Side-chain replacements in a minibinder for a helix-turn-helix transcriptional regulator

The starting design was a 73-residue minibinder that laid two helices and their adjoining loops against a mostly helical surface of its target, a helix-turn-helix transcriptional regulator from Pseudomonadota. All structures and effects described here were predicted by a structural model and remain untested by experiment.

Target sequence: MKNLLMSKSTEALGRALGDLTHRARLLGLNDTQWAARAGIRKETLSRLRRRERCDFETLQSLARAVGASLGVLEKAAPDSTADGHFPARLERAYEDRLLELCASGDLNPERWASAGPRFFMAGLAVMLASARRSDRRELLALAERLHPGASDVPVFDRWLERSPLRPARFLPLLDARRAHAA

Starting binder sequence: SLTKKERYFITGSYFFQFARGVKKHLDNPKAVEVLLKIHNLFEELLANMKDAEKADYYLEELGKAFDELKKVI

Predicted structure:
Amino acid sequence: MKNLLMSKSTEALGRALGDLTHRARLLGLNDTQWAARAGIRKETLSRLRRRERCDFETLQSLARAVGASLGVLEKAAPDSTADGHFPARLERAYEDRLLELCASGDLNPERWASAGPRFFMAGLAVMLASARRSDRRELLALAERLHPGASDVPVFDRWLERSPLRPARFLPLLDARRAHAA
Amino acid sequence: SLTKKERYFITGSYFFQFARGVKKHLDNPKAVEVLLKIHNLFEELLANMKDAEKADYYLEELGKAFDELKKVI
Repeated sequence: MKNLLMSKSTEALGRALGDLTHRARLLGLNDTQWAARAGIRKETLSRLRRRERCDFETLQSLARAVGASLGVLEKAAPDSTADGHFPARLERAYEDRLLELCASGDLNPERWASAGPRFFMAGLAVMLASARRSDRRELLALAERLHPGASDVPVFDRWLERSPLRPARFLPLLDARRAHAA
Repeated sequence: SLTKKERYFITGSYFFQFARGVKKHLDNPKAVEVLLKIHNLFEELLANMKDAEKADYYLEELGKAFDELKKVI
């Protein structure tokens, strides 16, 4: 093996090739047939699997050959804490997406479950139920579906103690604006 | 006095009002000063959430601070 410590770009290439290989097999294509459709040599495809670099045009040709396209997707939910209950970090873009979800009126359980760790999202629904009387029953039902018992007082206490979505995260924004205004 | 559940519901309402207030009013220096006061009251509330008397006090002070915010936005 040329490199025992793999780079993140090499890992991303390996995942993309694995996904595309799976699509090729679903279409009944072996590597020779896939490479031919992509306009590359079979040996080139073999080398790419060994975590070498790949130009964008080659990867795009491989994707098109199996009816796929390459694109930029918004990141999935961030990494969680060791116990899996909370996001490890709460970046501003992720926070904005969570607040937009809360404002949207969308109560789809699959949408909420995909936006972050289930316990974190359940507590967010309980908190939102506190703020919105009209949707309260539905929000509490959503919270229960995400994490049974989420609205019980001891459980929500635990959520409040650990949630990264806290007033303190806004302090740097406020301090920066006060410093500029002074 | 408030029940424990009522405190939690009011706390959630104030959190979303605070978060929205920060996002909307960062360019208003008078609002920023009040939002800093609200931040400090919120941290005291969270630190004292299990003491009913202190929690009720900080929730009342938060209510007054949000009323103050409305006067400058």

The binder's first helix presented a row of aromatic side chains. Tyr8 lay against target Phe156 and Leu160, Phe16 against target Met127 and Leu128, and Phe15 and Phe18 against target Pro167 and Phe170. The second helix ran along the target from Pro167 to Arg178. Around this largely nonpolar contact, binder Lys4, Lys23, Asp27 and Lys50 formed salt bridges. This design served as the current lead until a variant outranked it.

L36D, in the binder's second helix, was predicted to strongly disfavor binding. Leu36 had rested against target Leu174 and Arg178, and with aspartate in its place the binder could not be docked reliably. Although an acid might in principle pair with the arginine, setting a short, charged side chain beside a leucine probably cost more than such a pair could repay.

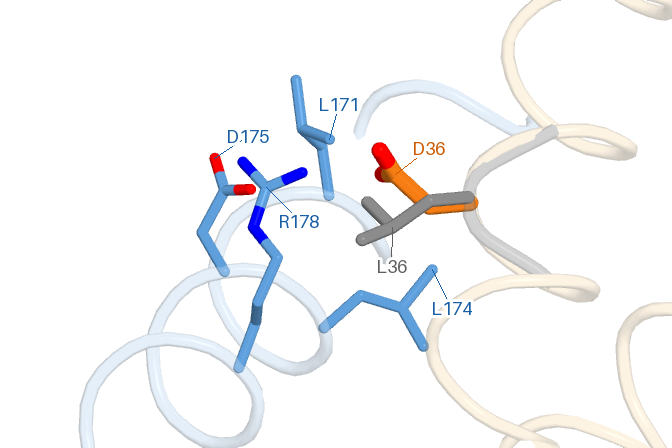
L36D, overlaid on the earlier pose near target Leu171, Leu174, Asp175 and Arg178, with the old side chain in gray, the new one in orange and target residues in blue. In every panel, a dashed line is a polar contact in that particular model; the text goes by what most predictions agree on, which may be fewer bonds.

The variant combining F15R, E33D and L36M was expected to bind far less tightly than the current lead. Binder Phe15 had contacted target Met127, Leu165, Arg166, Pro167 and Phe170, whereas binder Glu33 only grazed target Arg178. No dependable model of the complex emerged. Burying a positive charge near target Arg166 was a plausible cause, but its effect could not be separated from the two milder replacements.

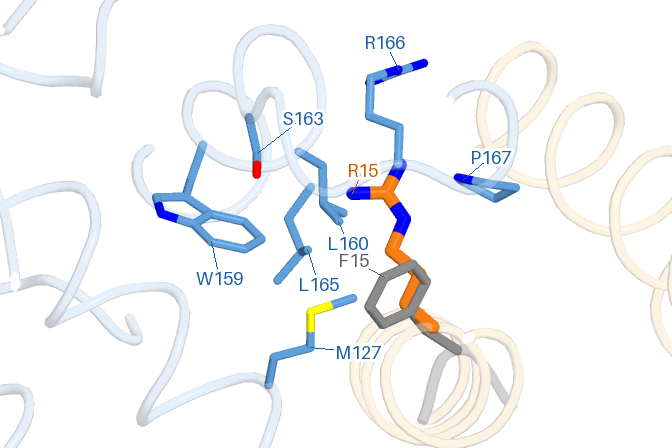
F15R, overlaid on the earlier pose near target Met127, Leu165, Arg166 and Pro167.

F18V, V22M and L36P together seemed to diminish predicted affinity sharply. All three original binder residues had touched target Leu174, and without them the binder's placement became uncertain. Valine reaches less far than phenylalanine, methionine is longer than valine, and proline tends to break a helix, so any of them could have disturbed this shared patch.

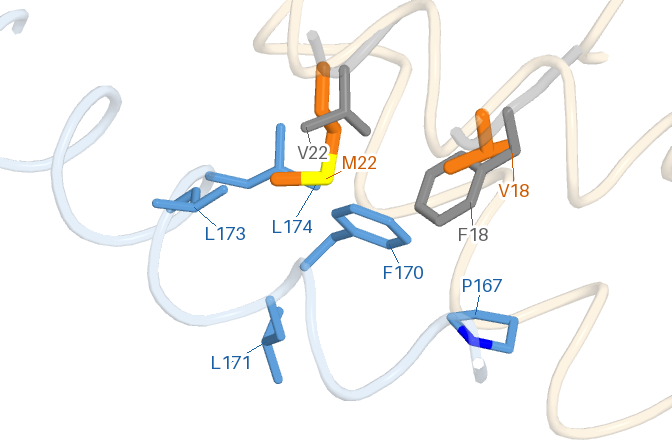
V22M and F18V, overlaid on the earlier pose near target Pro167, Phe170, Leu173 and Leu174.

Y8R, F16N and V22W, all in the first helix, weighed heavily against binding in the model. Binder Tyr8 and Phe16 had each covered a broad, mostly nonpolar surface, and Val22 had fitted against target Phe170, Leu173 and Leu174. The variant found no convincing orientation. Exchanging two rings for polar groups probably removed packing, while tryptophan may have crowded a site suited to valine.

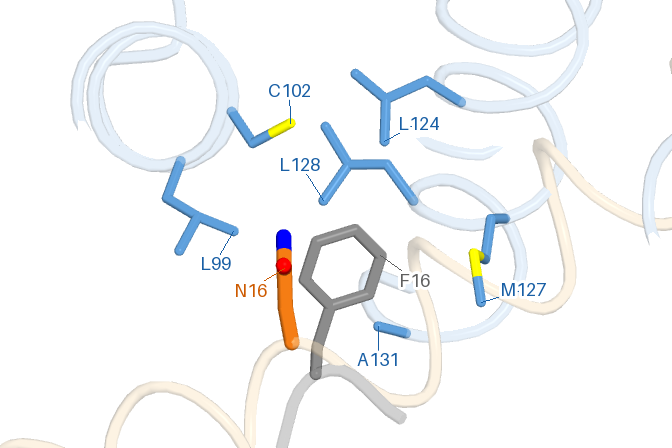
F16N, overlaid on the earlier pose near target Leu99, Cys102, Met127 and Leu128.

The A19S variant was computed to bind much more weakly than the current lead. Binder Ala19 had sat against the ring of target Phe170, and serine left no trustworthy binding geometry. The two side chains differ by a single oxygen, which suggested that this spot offered a hydroxyl too little room or no hydrogen-bond partner.

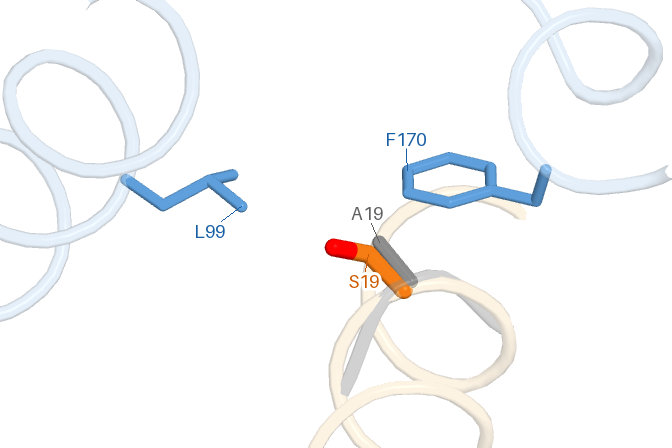
A19S, overlaid on the earlier pose near target Leu99 and Phe170.

Y8N appeared to cause a large fall in predicted affinity. Binder Tyr8 had done two jobs, lying across target Val153, Phe156, Asp157 and Leu160 while hydrogen bonding to Asp157. The asparagine variant could not be positioned with confidence. Asparagine can also form hydrogen bonds, but it probably lacked the reach and flat surface to do both jobs.

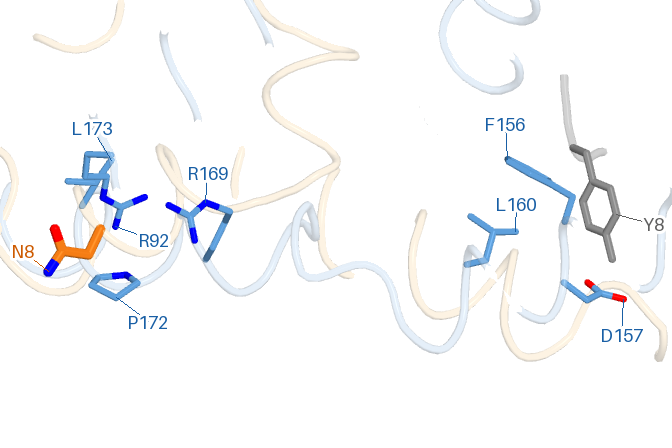
Y8N, overlaid on the earlier pose, with target residues including Phe156, Asp157 and Leu160.

K4E, R20I and M49R together were predicted to favor binding. Binder position 4 lost its salt bridge to target Asp157 but still touched target Val153. In a binder loop, Met49 had only brushed target Leu160, and Arg49 now supplied a new salt bridge to Asp157. Position 20 made no consistent target contact before or after. The acid may have been better served from the loop, although no replacement was tested alone. All three were carried forward in the current lead.

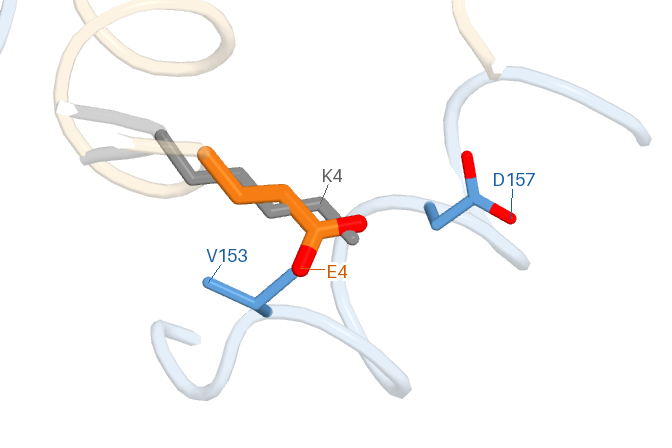
K4E beside target Val153 and Asp157.

The variant with F9Q, G12S and L26Y was expected to bind less tightly than the current lead. Binder Gln9 still met target Ser130 but lost the phenylalanine's contact with Arg136, and binder Ser12 pressed on target Met127, which glycine had scarcely reached. Binder Tyr26 stayed against target Arg177 without the leucine's backbone hydrogen bond to it or its contact with Leu173. Binder Val22 picked up Leu173, but Asp27 lost its salt bridge. The losses around the two target arginines probably outweighed the gains.

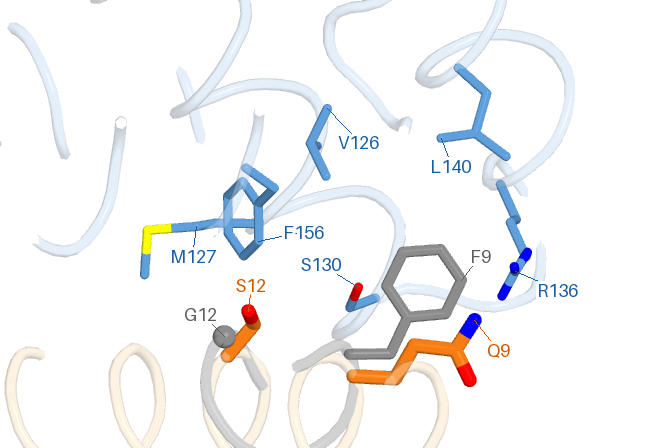
F9Q and G12S near target Met127, Ser130, Arg136 and Phe156.

F15M seemed to enhance predicted affinity greatly. Binder Met15 kept target Met127, Arg166 and Pro167 while releasing Leu165 and Phe170, and binder Phe16 lost target Leu99 and Leu124. In exchange, binder Thr11 reached target Leu160, Ser13 gained a backbone hydrogen bond with target Ser130, and Lys23 settled against target Glu95. A slimmer, flexible side chain that remained nonpolar may have let the whole helix seat better, even though it touched less of the target itself. F15M became part of the current lead.

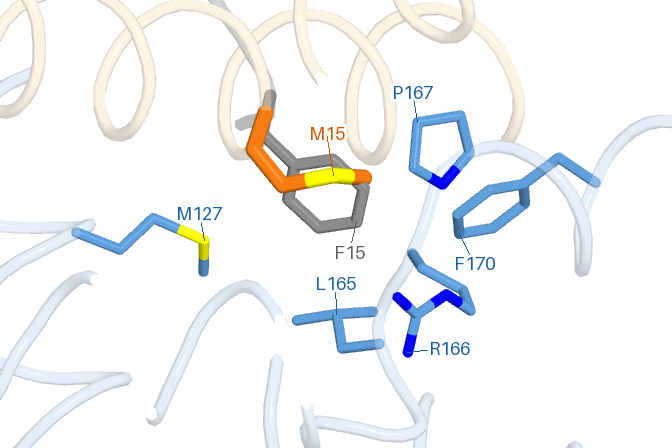
F15M among target Met127, Leu165, Arg166, Pro167 and Phe170.

E43R, in the second helix, strongly disfavored modelled binding. Binder Glu43 had hydrogen bonded to the backbone of target Ala168, whereas arginine found no lasting partner. The bond from binder Ser13 to target Ser130 and the contact from binder Met15 to target Arg166 also disappeared. Ala168 lay near the start of a target helix, where free backbone NH groups commonly welcome a carboxylate, and this probably explained the cost of reversing the charge.

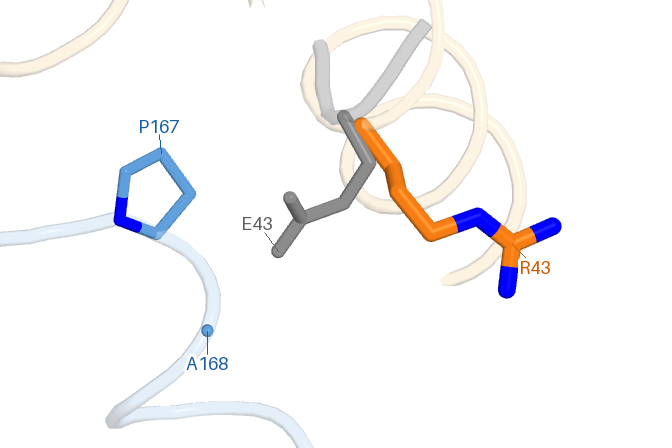
E43R beside target Pro167 and Ala168.

The S13D variant was predicted to hold the target far less tightly than the current lead. Like serine, binder Asp13 lay against target Ser130 and Ala131, but the backbone hydrogen bond to Ser130 was gone. Binder Thr11 also left target Leu160, while Glu33 gained a contact with target Arg178. A charge at so close an approach may have been hard to bury.

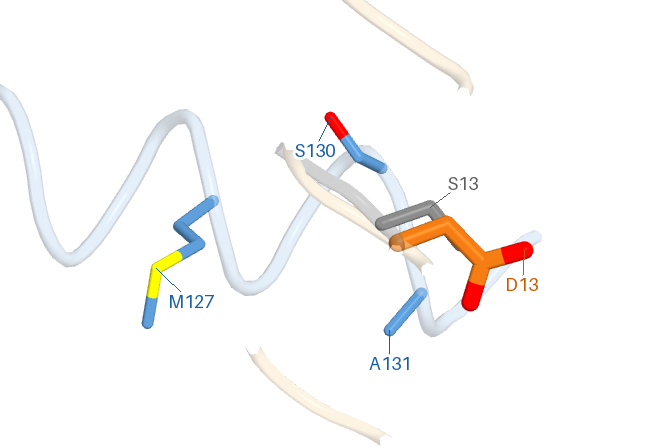
S13D near target Met127, Ser130 and Ala131.

S13T appeared to lower computed affinity steeply. Threonine retained the hydroxyl of the serine that had fitted against target Ser130 and Ala131, yet it gave no reliable complex to inspect. Taken with the aspartate result, this suggested that space was limiting at binder position 13, even for one extra methyl group.

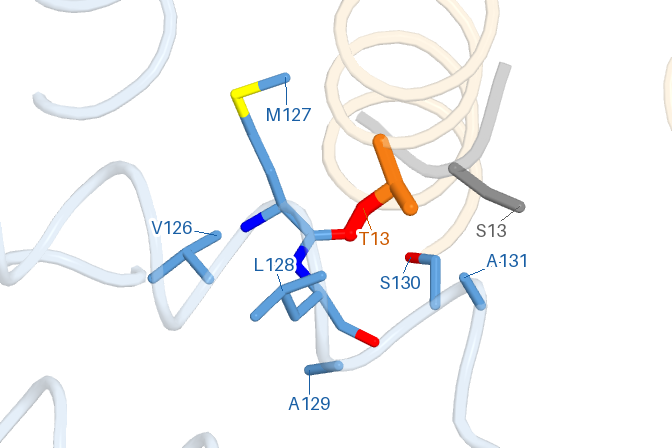
S13T beside the target segment from Val126 to Ala131.

Y8W, in the first helix, was predicted to work strongly against binding. With tryptophan facing the patch formed by target Val153, Phe156, Asp157 and Leu160, the binder had no well-defined placement. The larger ring lacked the tyrosine's hydroxyl and may have fitted poorly. Since asparagine had also fared badly, the site seemed to require tyrosine's particular combination of shape and hydrogen bonding.

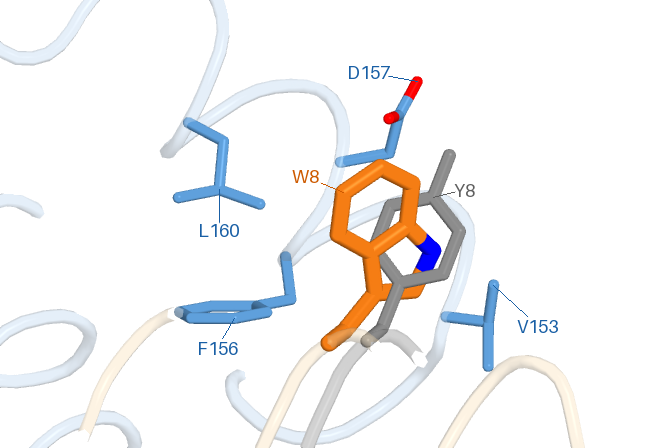
Y8W against target Val153, Phe156, Asp157 and Leu160.

The variant carrying F9T, G12L and L26W was computed to bind more weakly than the current lead. It docked in a different arrangement. Binder position 9 moved from target Ser130 and Arg136 to Met127 and Phe156, while Leu12 took up target Met127, Leu165, Arg166 and Pro167, much of it the surface Met15 had used. Binder Trp26 met target Arg177 and His180, leaving Leu173 and Leu174. Bulk in place of glycine may have displaced the helix, though the other replacements could have contributed.

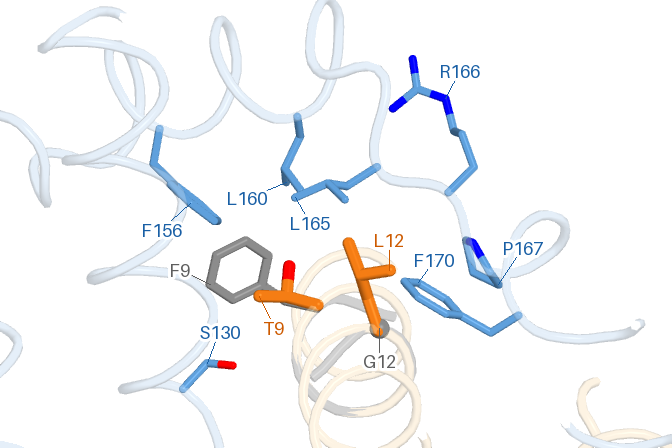
F9T and G12L, with the old binder overlaid on the new pose, near target Ser130, Phe156, Leu165 and Pro167.

E4S, F9I and L35V together seemed to reduce expected affinity severely. Binder Glu4 had touched target Val153, Phe9 had covered target Ser130 and Arg136, and Leu35 had met target Leu174. The variant could not be placed reliably, so contacts did not identify a cause. Smaller side chains, two of them branched near the backbone, may have weakened both packing and helix stability.

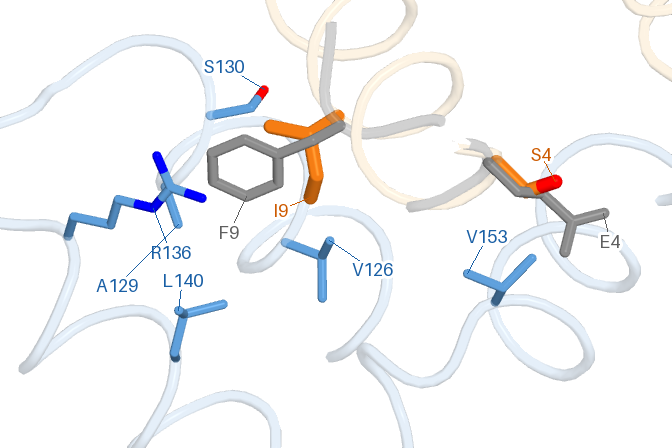
F9I and E4S near target Ser130, Arg136, Leu140 and Val153.

Y8H, M15I and F18I, along the first helix, greatly disfavored binding in the prediction. Binder His8 preserved the hydrogen bond to target Asp157 but lost Phe156. Binder Ile15 kept target Met127 and traded Arg166 and Pro167 for Leu165, and Ile18 kept target Pro167 but lost Phe170 and Leu174. Some packing appeared elsewhere, but the backbone hydrogen bonds at binder Ser13 and Leu26 vanished. Apparently, retaining general chemical character was not enough when these shapes changed together.

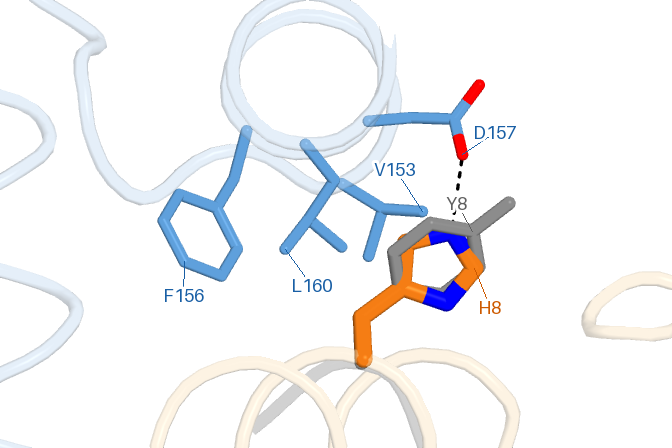
Y8H against target Val153, Phe156, Asp157 and Leu160.

The F16L variant was predicted to bind about as tightly as the current lead. Binder Leu16 held target Met127 and Leu128 while giving up Cys102 and Ala131, which suggested that nonpolar cover of the first pair was sufficient. With no clear gain, the replacement was not carried forward.

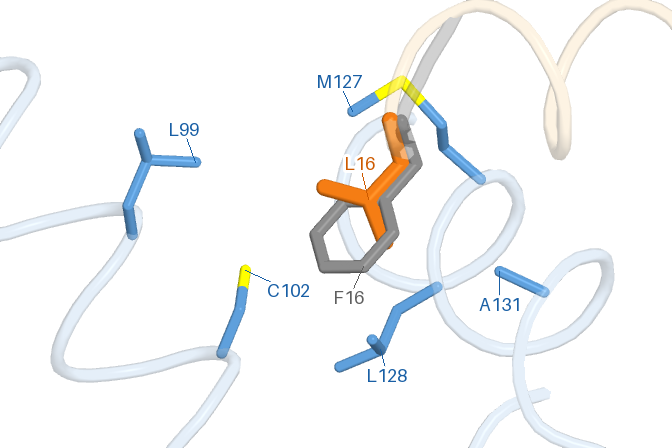
F16L near target Leu99, Cys102, Met127, Leu128 and Ala131.

The best design in the series contained K4E, F15M, R20I and M49R. It ranked far above the starting design in predicted binding, and its interface was modelled with confidence.

Final binder sequence: SLTEKERYFITGSYMFQFAIGVKKHLDNPKAVEVLLKIHNLFEELLANRKDAEKADYYLEELGKAFDELKKVI

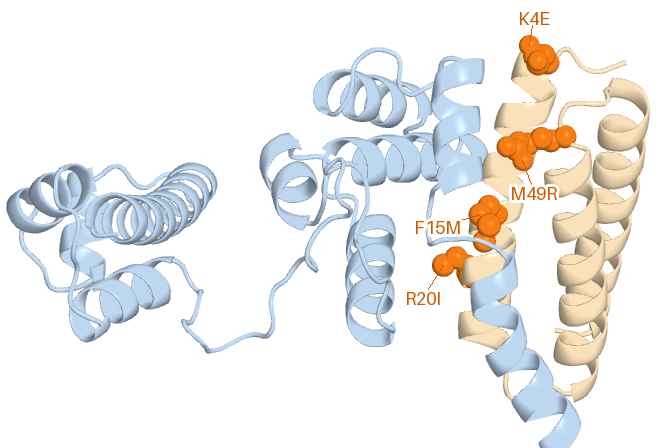
The final complex, with the target in pale blue, the binder in pale orange and the side chains changed by K4E, F15M, R20I and M49R as orange spheres.

Overall, the predictions favored a closely fitted nonpolar face on the binder's first helix. They preferred tyrosine at position 8, for both packing and hydrogen bonding, and flexible methionine over phenylalanine at 15, while position 16 accepted either phenylalanine or leucine. Small residues mattered too, with serine favored at 13 and alanine at 19. Binder Leu36 was favored against target Leu174, a patch also covered by binder Phe18, Val22, Leu26 and Leu35, although these, like Phe9 and Gly12, were changed only in combinations.

At the polar edges, the predictions favored glutamate at binder position 43 for the backbone of target Ala168. They were also consistent with placing positive charge near target Asp157, as binder Arg49 and Lys50 did in the final complex. They argued against charged or polar groups on the nonpolar patches, against reversing the charge at 43, and against added bulk where the first helix passed close to target Ser130 and Ala131.